# Swapping residues in an antibody Fv against an RNA-directed DNA polymerase

The target came from a Papilionoidea RNA-directed DNA polymerase and may be a single domain: MAETPADFPVDVDLIASATKRDRTLSRVSHYVLSGWPDRVTDSELRPYWLHRSELSFHEECILFGCRVVVPPSLREPCLGALHKTHAGVVQTNALARSYVWWPQLNHDI

The starting Fv: VH: QVQLQQPGAELVQPGTSVRLSCKASGYDITKNYMHWVKQRPGQGLEWIGEILPKYGIANYNEKFKTKATLTVDKSSSTAYMQLSSLTSEDSAVYYCTRELYPGPGLEYWGQGTLVTVSA VL: DIQMTQSPASLSASVGETVTITCRASGNDGYFDAWYQQKQGKSPQLLVYNTDFLEDGVPSRFSGSESGTQYSLKINSLQPEDFGSYYCQHLFRDVLTFGSGTKLELK

The site was mostly helical, running from Asp13 to Leu33 and rich in basic side chains: Lys20, Arg21, Arg23 and Arg27. Asp11, Asp22 and Glu60 lay in loops, and Phe57 in a strand.

Binder residues are marked HC (heavy chain) or LC (light chain) and numbered sequentially along each chain; unmarked residues are the target's. Every structure and binding change here was computed, not measured. Each step modified the incumbent, the best design so far, and was compared with it.

## Step 1: HC Tyr55 to Phe, LC Asn50 to Tyr

HC Tyr55 packed against Asp13 and hydrogen-bonded to it, while LC Asn50 hydrogen-bonded to Ser26 and, through backbone, to Arg27. The pair of swaps appeared highly unfavorable to predicted binding. No reliable pose emerged, so contacts could not explain the loss or assign it to either swap.

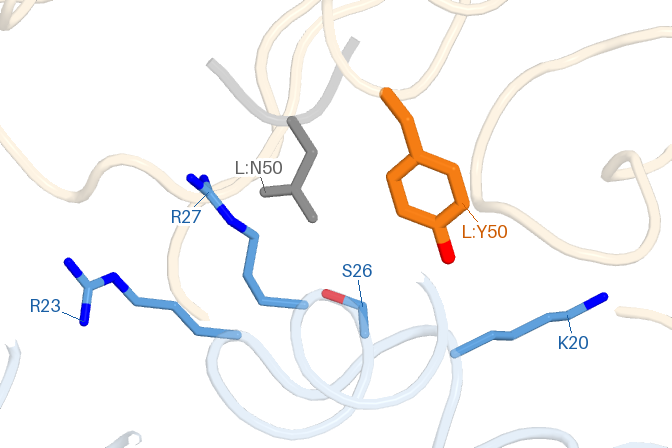
LC Asn50 to Tyr beside Lys20, Arg23, Ser26 and Arg27, with the old side chain gray, the new one orange and target residues blue. In every panel, a dashed line is a polar contact in that particular model; the text counts only contacts that most of the models share.

## Step 2: HC Pro102 to Tyr

HC Pro102, in CDR-H3, rested on Ser29 and Leu33. With Tyr there, the binder's hold was predicted to tighten, and this became the incumbent. The ring packed only on Leu33, but HC Asn32 gained a hydrogen bond to Lys20, and HC Tyr55 switched its bond from Asp13 to Asp11. Some packing on Lys20 and Ser26 was lost. Removing the rigid proline may have let the loop settle differently.

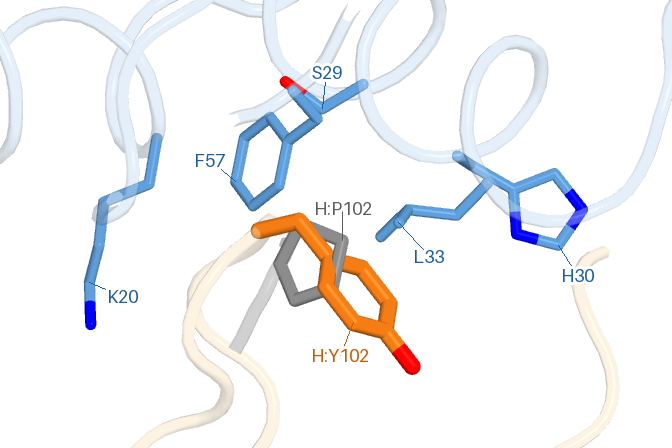
HC Pro102 to Tyr near Ser29, His30, Leu33 and Phe57.

## Step 3: LC Asp52 to Asn, LC Phe53 to Pro

In CDR-L2, LC Asp52 formed a salt bridge with Arg27, and LC Phe53 lay against Arg27, His30 and Tyr31. The computed effect on binding was strongly unfavorable. The neutral Asn only grazed Arg27, and Pro reached just His30. Losing both charge pairing and aromatic cover around Arg27 probably explained the drop.

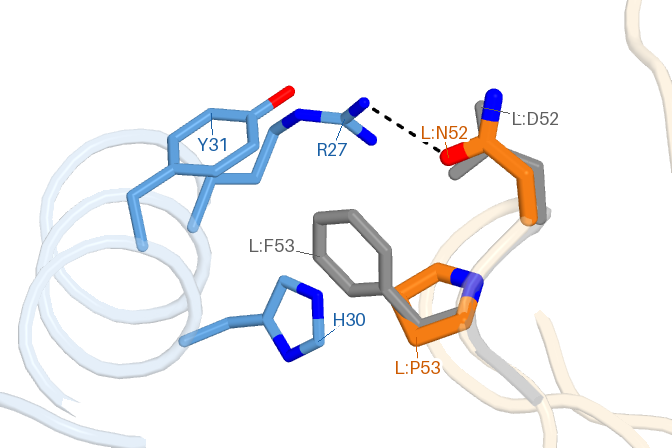
LC Asp52 to Asn and LC Phe53 to Pro with Arg27, His30 and Tyr31.

## Step 4: HC Tyr102 to Ile, LC Gly30 to Ile

HC Tyr102 leaned on Leu33, and LC Gly30 scarcely met Arg23. The variant was modelled as a stronger binder and replaced the incumbent. HC Ile102 nestled among Ser29, His30, Leu33 and Phe57 and made a backbone hydrogen bond to Ser26, while LC Ile30 packed on Arg23. A compact, branched side chain may have suited the Leu33 patch, though this step could not divide the credit.

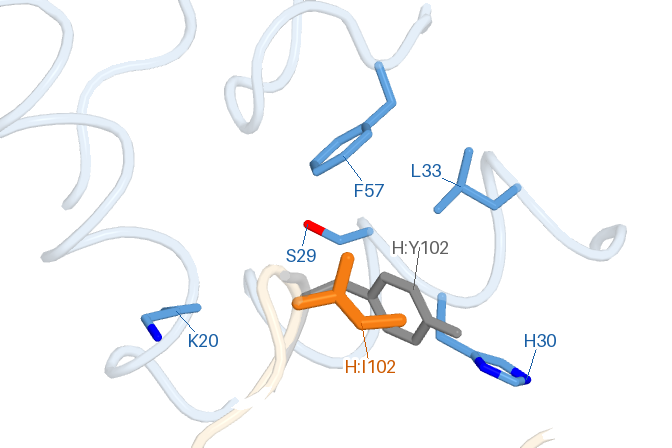
HC Tyr102 to Ile near Ser29, His30, Leu33 and Phe57.

## Step 5: HC Ile102 to Leu, LC Asp52 to Glu, LC Phe53 to Asn

HC Ile102 covered the Leu33 patch, LC Asp52 paired with Arg27, and LC Phe53 spanned Arg27, His30 and Tyr31. Together, the swaps looked very damaging to predicted binding. Leu retained only Leu33 and Phe57, Glu found no stable partner, and Asn merely brushed His30. LC Tyr49 and LC Asn50 also lost hydrogen bonds to His30 and Arg27. Keeping the charge had not kept the salt bridge, suggesting that geometry mattered too.

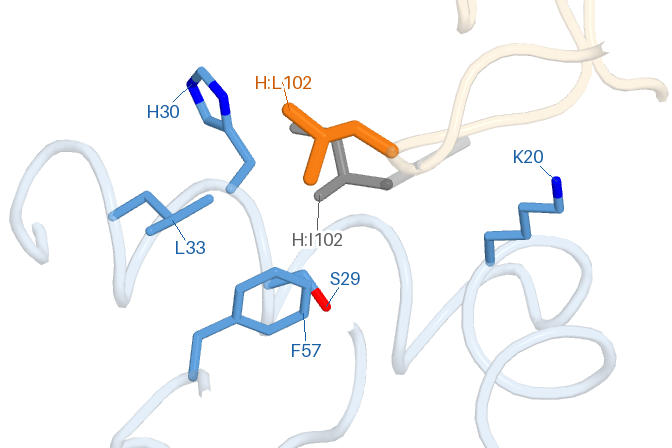
HC Ile102 to Leu near Ser29, His30, Leu33 and Phe57.

## Step 6: HC Tyr33 to Phe, HC Glu99 to Leu, HC Pro104 to Ile

All three faced Lys20 and Arg21: HC Tyr33 packed on them, HC Glu99 formed salt bridges with them, and HC Pro104 skimmed them. With these swaps, the hold was expected to loosen. Phe packed on Ser17 and Arg21, Leu on Lys20, and Ile on Arg21. The added hydrophobic contact probably could not repay the loss of an acid between basic residues.

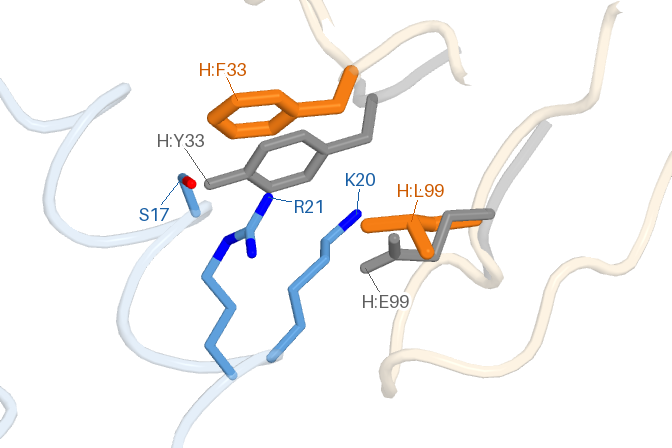
HC Tyr33 to Phe and HC Glu99 to Leu with Ser17, Lys20 and Arg21.

## Step 7: HC Tyr55 to Phe, HC Leu100 to Phe, LC Tyr49 to Trp

HC Tyr55 hydrogen-bonded to Asp11 and the Leu14 backbone, and packed on Leu14. HC Leu100 made a backbone hydrogen bond to Lys20, and the framework residue LC Tyr49 hydrogen-bonded to His30. The predicted effect was favorable, and all three swaps were carried forward.

HC Phe55 lay across Asp11, Asp13 and Leu14, LC Trp49 packed on His30, and HC Phe100 hardly touched Lys20. HC Tyr101 also gained Leu33 and Phe57, and LC Thr51 bonded to Arg23. Broader packing may have outweighed the lost hydrogen bonds, but no swap was isolated. In hindsight, LC Tyr50 was the likelier problem in step 1.

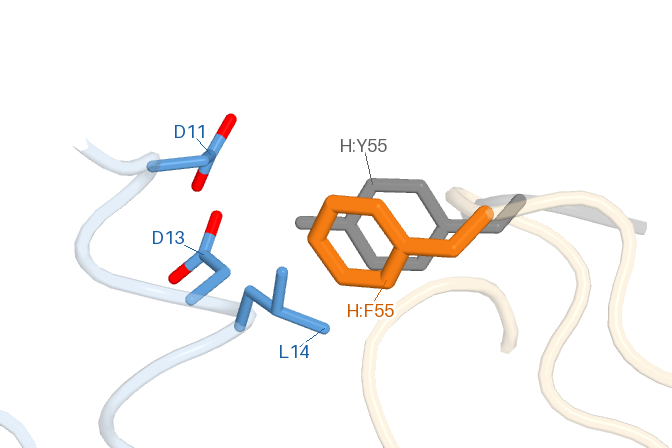
HC Tyr55 to Phe with Asp11, Asp13 and Leu14.

## Step 8: HC Tyr101 to Glu, LC Tyr31 to Ile, LC Phe32 to Leu

HC Tyr101 packed on Leu33, Phe57 and Glu60. LC Tyr31 grazed Arg23, and LC Phe32 covered Arg21, Asp22, Arg23 and Ser26. The variant was modelled as about equal to the incumbent, which stayed. Ile remained peripheral, and Leu kept Arg21 and Arg23. The new Glu sat near the like-charged Glu60, a cost perhaps offset by a new salt bridge from HC Arg98 to Glu60.

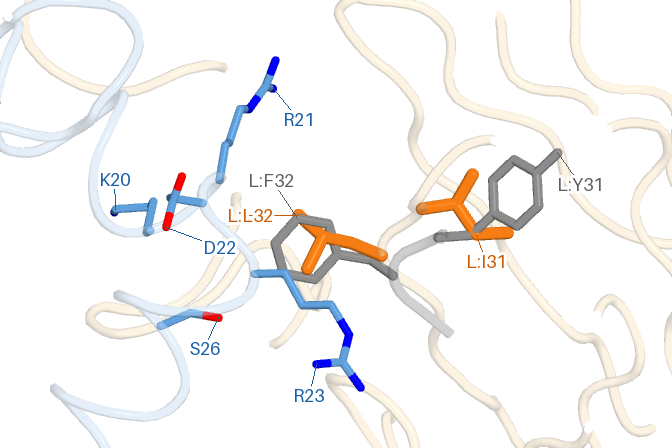
LC Tyr31 to Ile and LC Phe32 to Leu beside Arg21, Asp22, Arg23 and Ser26.

## Step 9: LC Phe32 to Leu

LC Phe32, lying over Arg21, Asp22, Arg23 and Ser26, was now swapped alone. This seemed inconsequential for predicted binding, and Phe stayed. Leu again packed on both arginines, and LC Asn50 gained a hydrogen bond to the Arg23 backbone. Nonpolar contact with the arginine stems was apparently enough, even without a ring.

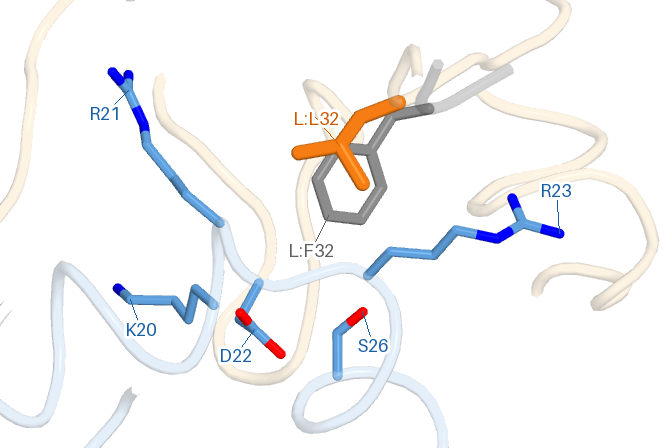
LC Phe32 to Leu beside Arg21, Asp22, Arg23 and Ser26.

## Step 10: HC Lys54 to Ala, LC Phe53 to Trp

HC Lys54 formed salt bridges with Asp11 and Asp13, and LC Phe53 packed on Arg27, His30 and Tyr31. Given both swaps, the hold was predicted to weaken. Trp kept the same partners, whereas Ala made no lasting contact and LC Ile30 slipped off Arg23. The missing positive charge was the likelier cause, though the bulkier ring was not cleared.

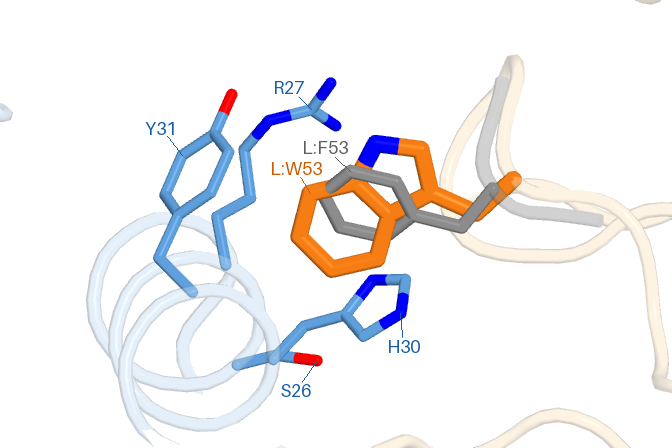
LC Phe53 to Trp with Ser26, Arg27, His30 and Tyr31.

## Step 11: HC Asn32 to Gln, HC Glu50 to Thr, LC Leu91 to Asp

HC Asn32 hydrogen-bonded to Lys20, while HC Glu50 paired with Arg21 and LC Leu91 packed against it. The computed effect was sharply unfavorable. Gln bonded to Lys20 and Glu60, Thr lost touch with the target, and Asp formed a salt bridge with Arg21. HC Lys31 and HC Phe55 lost their packing on Asp13. Moving the acid across Arg21, at the expense of a nonpolar neighbor, may have unsettled the pose.

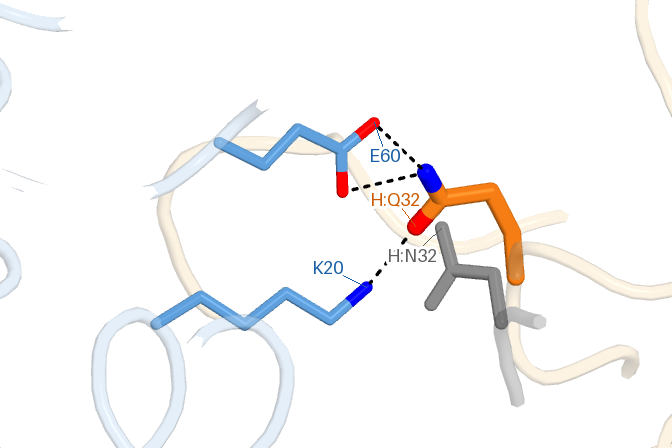
HC Asn32 to Gln with Lys20 and Glu60.

## Step 12: LC Glu55 to Ala

LC Glu55, in CDR-L2, had no persistent target contact. The Ala variant was modelled as much the same binder and was not kept. Ala made no contact either, which probably explained the indifference. The salt bridge from HC Glu99 to Lys20 and the backbone bond from HC Ile102 to Ser26 disappeared without evident cost.

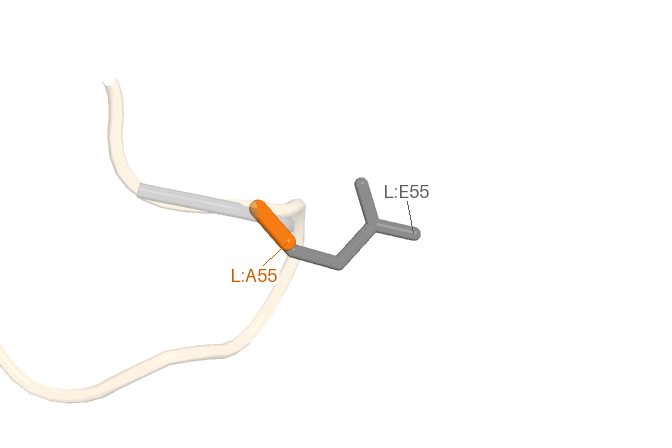
LC Glu55 to Ala, with no target residue near enough to draw.

## Step 13: HC Tyr101 to Thr, HC Gly103 to Tyr, LC Phe53 to Thr

HC Tyr101 touched Leu33, Phe57 and Glu60, HC Gly103 skirted Lys20 and Ser26, and LC Phe53 covered Arg27, His30 and Tyr31. The combination appeared unfavorable to predicted binding. HC Thr101 kept only Glu60, LC Thr53 only His30, and the new Tyr added no real contact. LC Asn50 also lost its bond to Ser26. Since step 8 had tolerated losing HC Tyr101, suspicion fell more on the other swaps, especially the lost light-chain ring.

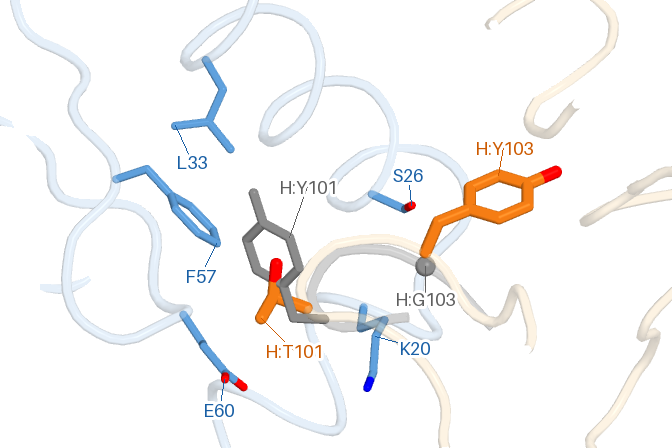
HC Tyr101 to Thr and HC Gly103 to Tyr near Lys20, Ser26, Leu33, Phe57 and Glu60.

## Step 14: LC Tyr31 to Ile

LC Tyr31 made only glancing contact with Arg23. With Ile there, the hold was expected to stay about level, and the incumbent stood. Ile was equally marginal, suggesting that this position contributed little.

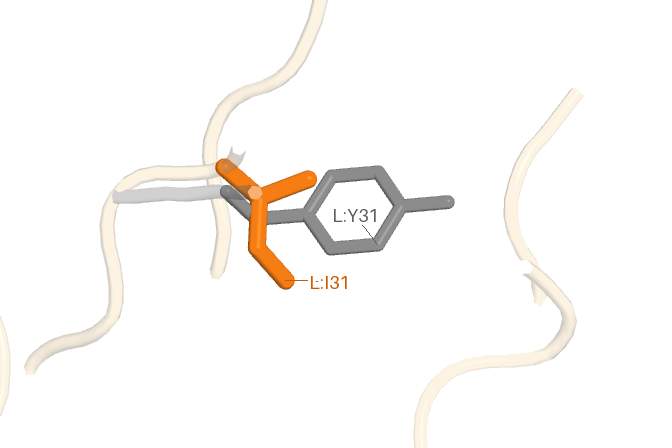
LC Tyr31 to Ile, with no target residue within drawing range.

## Step 15: LC Ile30 to Gly

This swap restored the starting residue where LC Ile30 packed on Arg23. Its computed effect was negligible, and Ile was retained. Gly scarcely reached Arg23, so that packing seemed dispensable. By inference, HC Ile102 had supplied most of the gain in step 4.

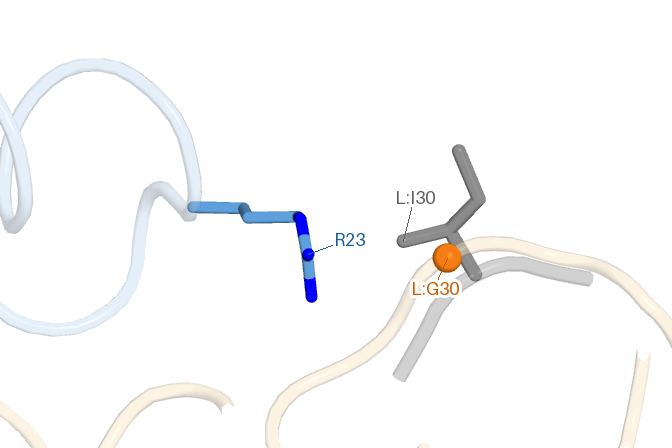
LC Ile30 to Gly beside Arg23.

## Step 16: LC Phe32 to Met

LC Phe32 packed on Arg21, Asp22, Arg23 and Ser26. The Met variant was modelled as no different in strength, leaving the incumbent in place. Met kept all those partners except Ser26. As with Leu, a sizeable nonpolar side chain seemed sufficient.

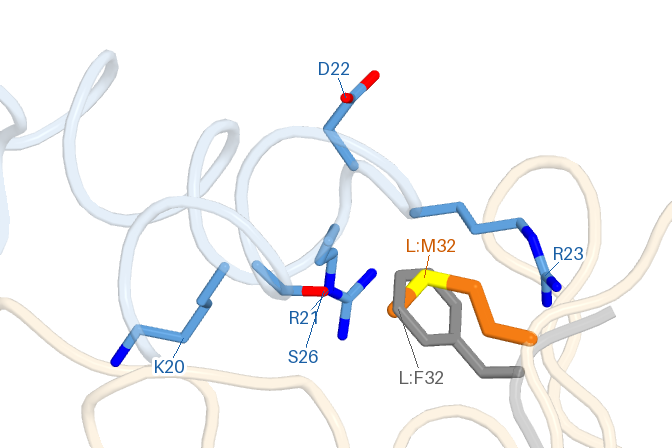
LC Phe32 to Met beside Arg21, Asp22, Arg23 and Ser26.

## The resulting design

The best design came from step 7 and differed from the start by HC Phe55, HC Phe100, HC Ile102, LC Ile30 and LC Trp49. Its interface was confidently modelled, and it was predicted to bind far better than the starting Fv.

Its sequences: VH: QVQLQQPGAELVQPGTSVRLSCKASGYDITKNYMHWVKQRPGQGLEWIGEILPKFGIANYNEKFKTKATLTVDKSSSTAYMQLSSLTSEDSAVYYCTREFYIGPGLEYWGQGTLVTVSA VL: DIQMTQSPASLSASVGETVTITCRASGNDIYFDAWYQQKQGKSPQLLVWNTDFLEDGVPSRFSGSESGTQYSLKINSLQPEDFGSYYCQHLFRDVLTFGSGTKLELK

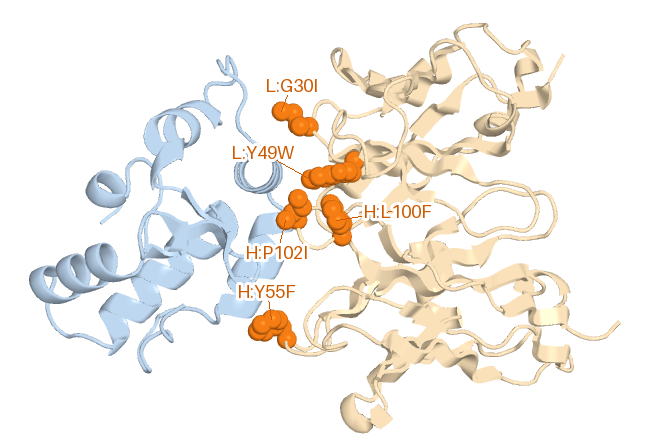
The final complex, with the target pale blue, the binder pale orange and side chains that differ from the start as orange spheres.

## What this target wants from a binder

The predictions favored charge matching across the site: HC Glu50 and HC Glu99 at Arg21, LC Asp52 at Arg27, and HC Lys54 at Asp11 and Asp13. Every variant replacing one of these fared worse, though always alongside other swaps. LC Asp94 at Arg21 and LC Glu66 at Arg23 added salt bridges that were never tested.

They also favored well-fitted nonpolar packing: HC Ile102 on the Leu33 and Phe57 patch, and LC Phe53 across Arg27, His30 and Tyr31. HC Phe55 near Leu14 and LC Trp49 on His30 helped as part of a group. LC position 32 accepted Phe, Leu or Met, while LC positions 30, 31 and 55 mattered little.

The predictions argued against removing or relocating the paired charges, shrinking LC Phe53, and probably placing a bulky ring at LC Asn50.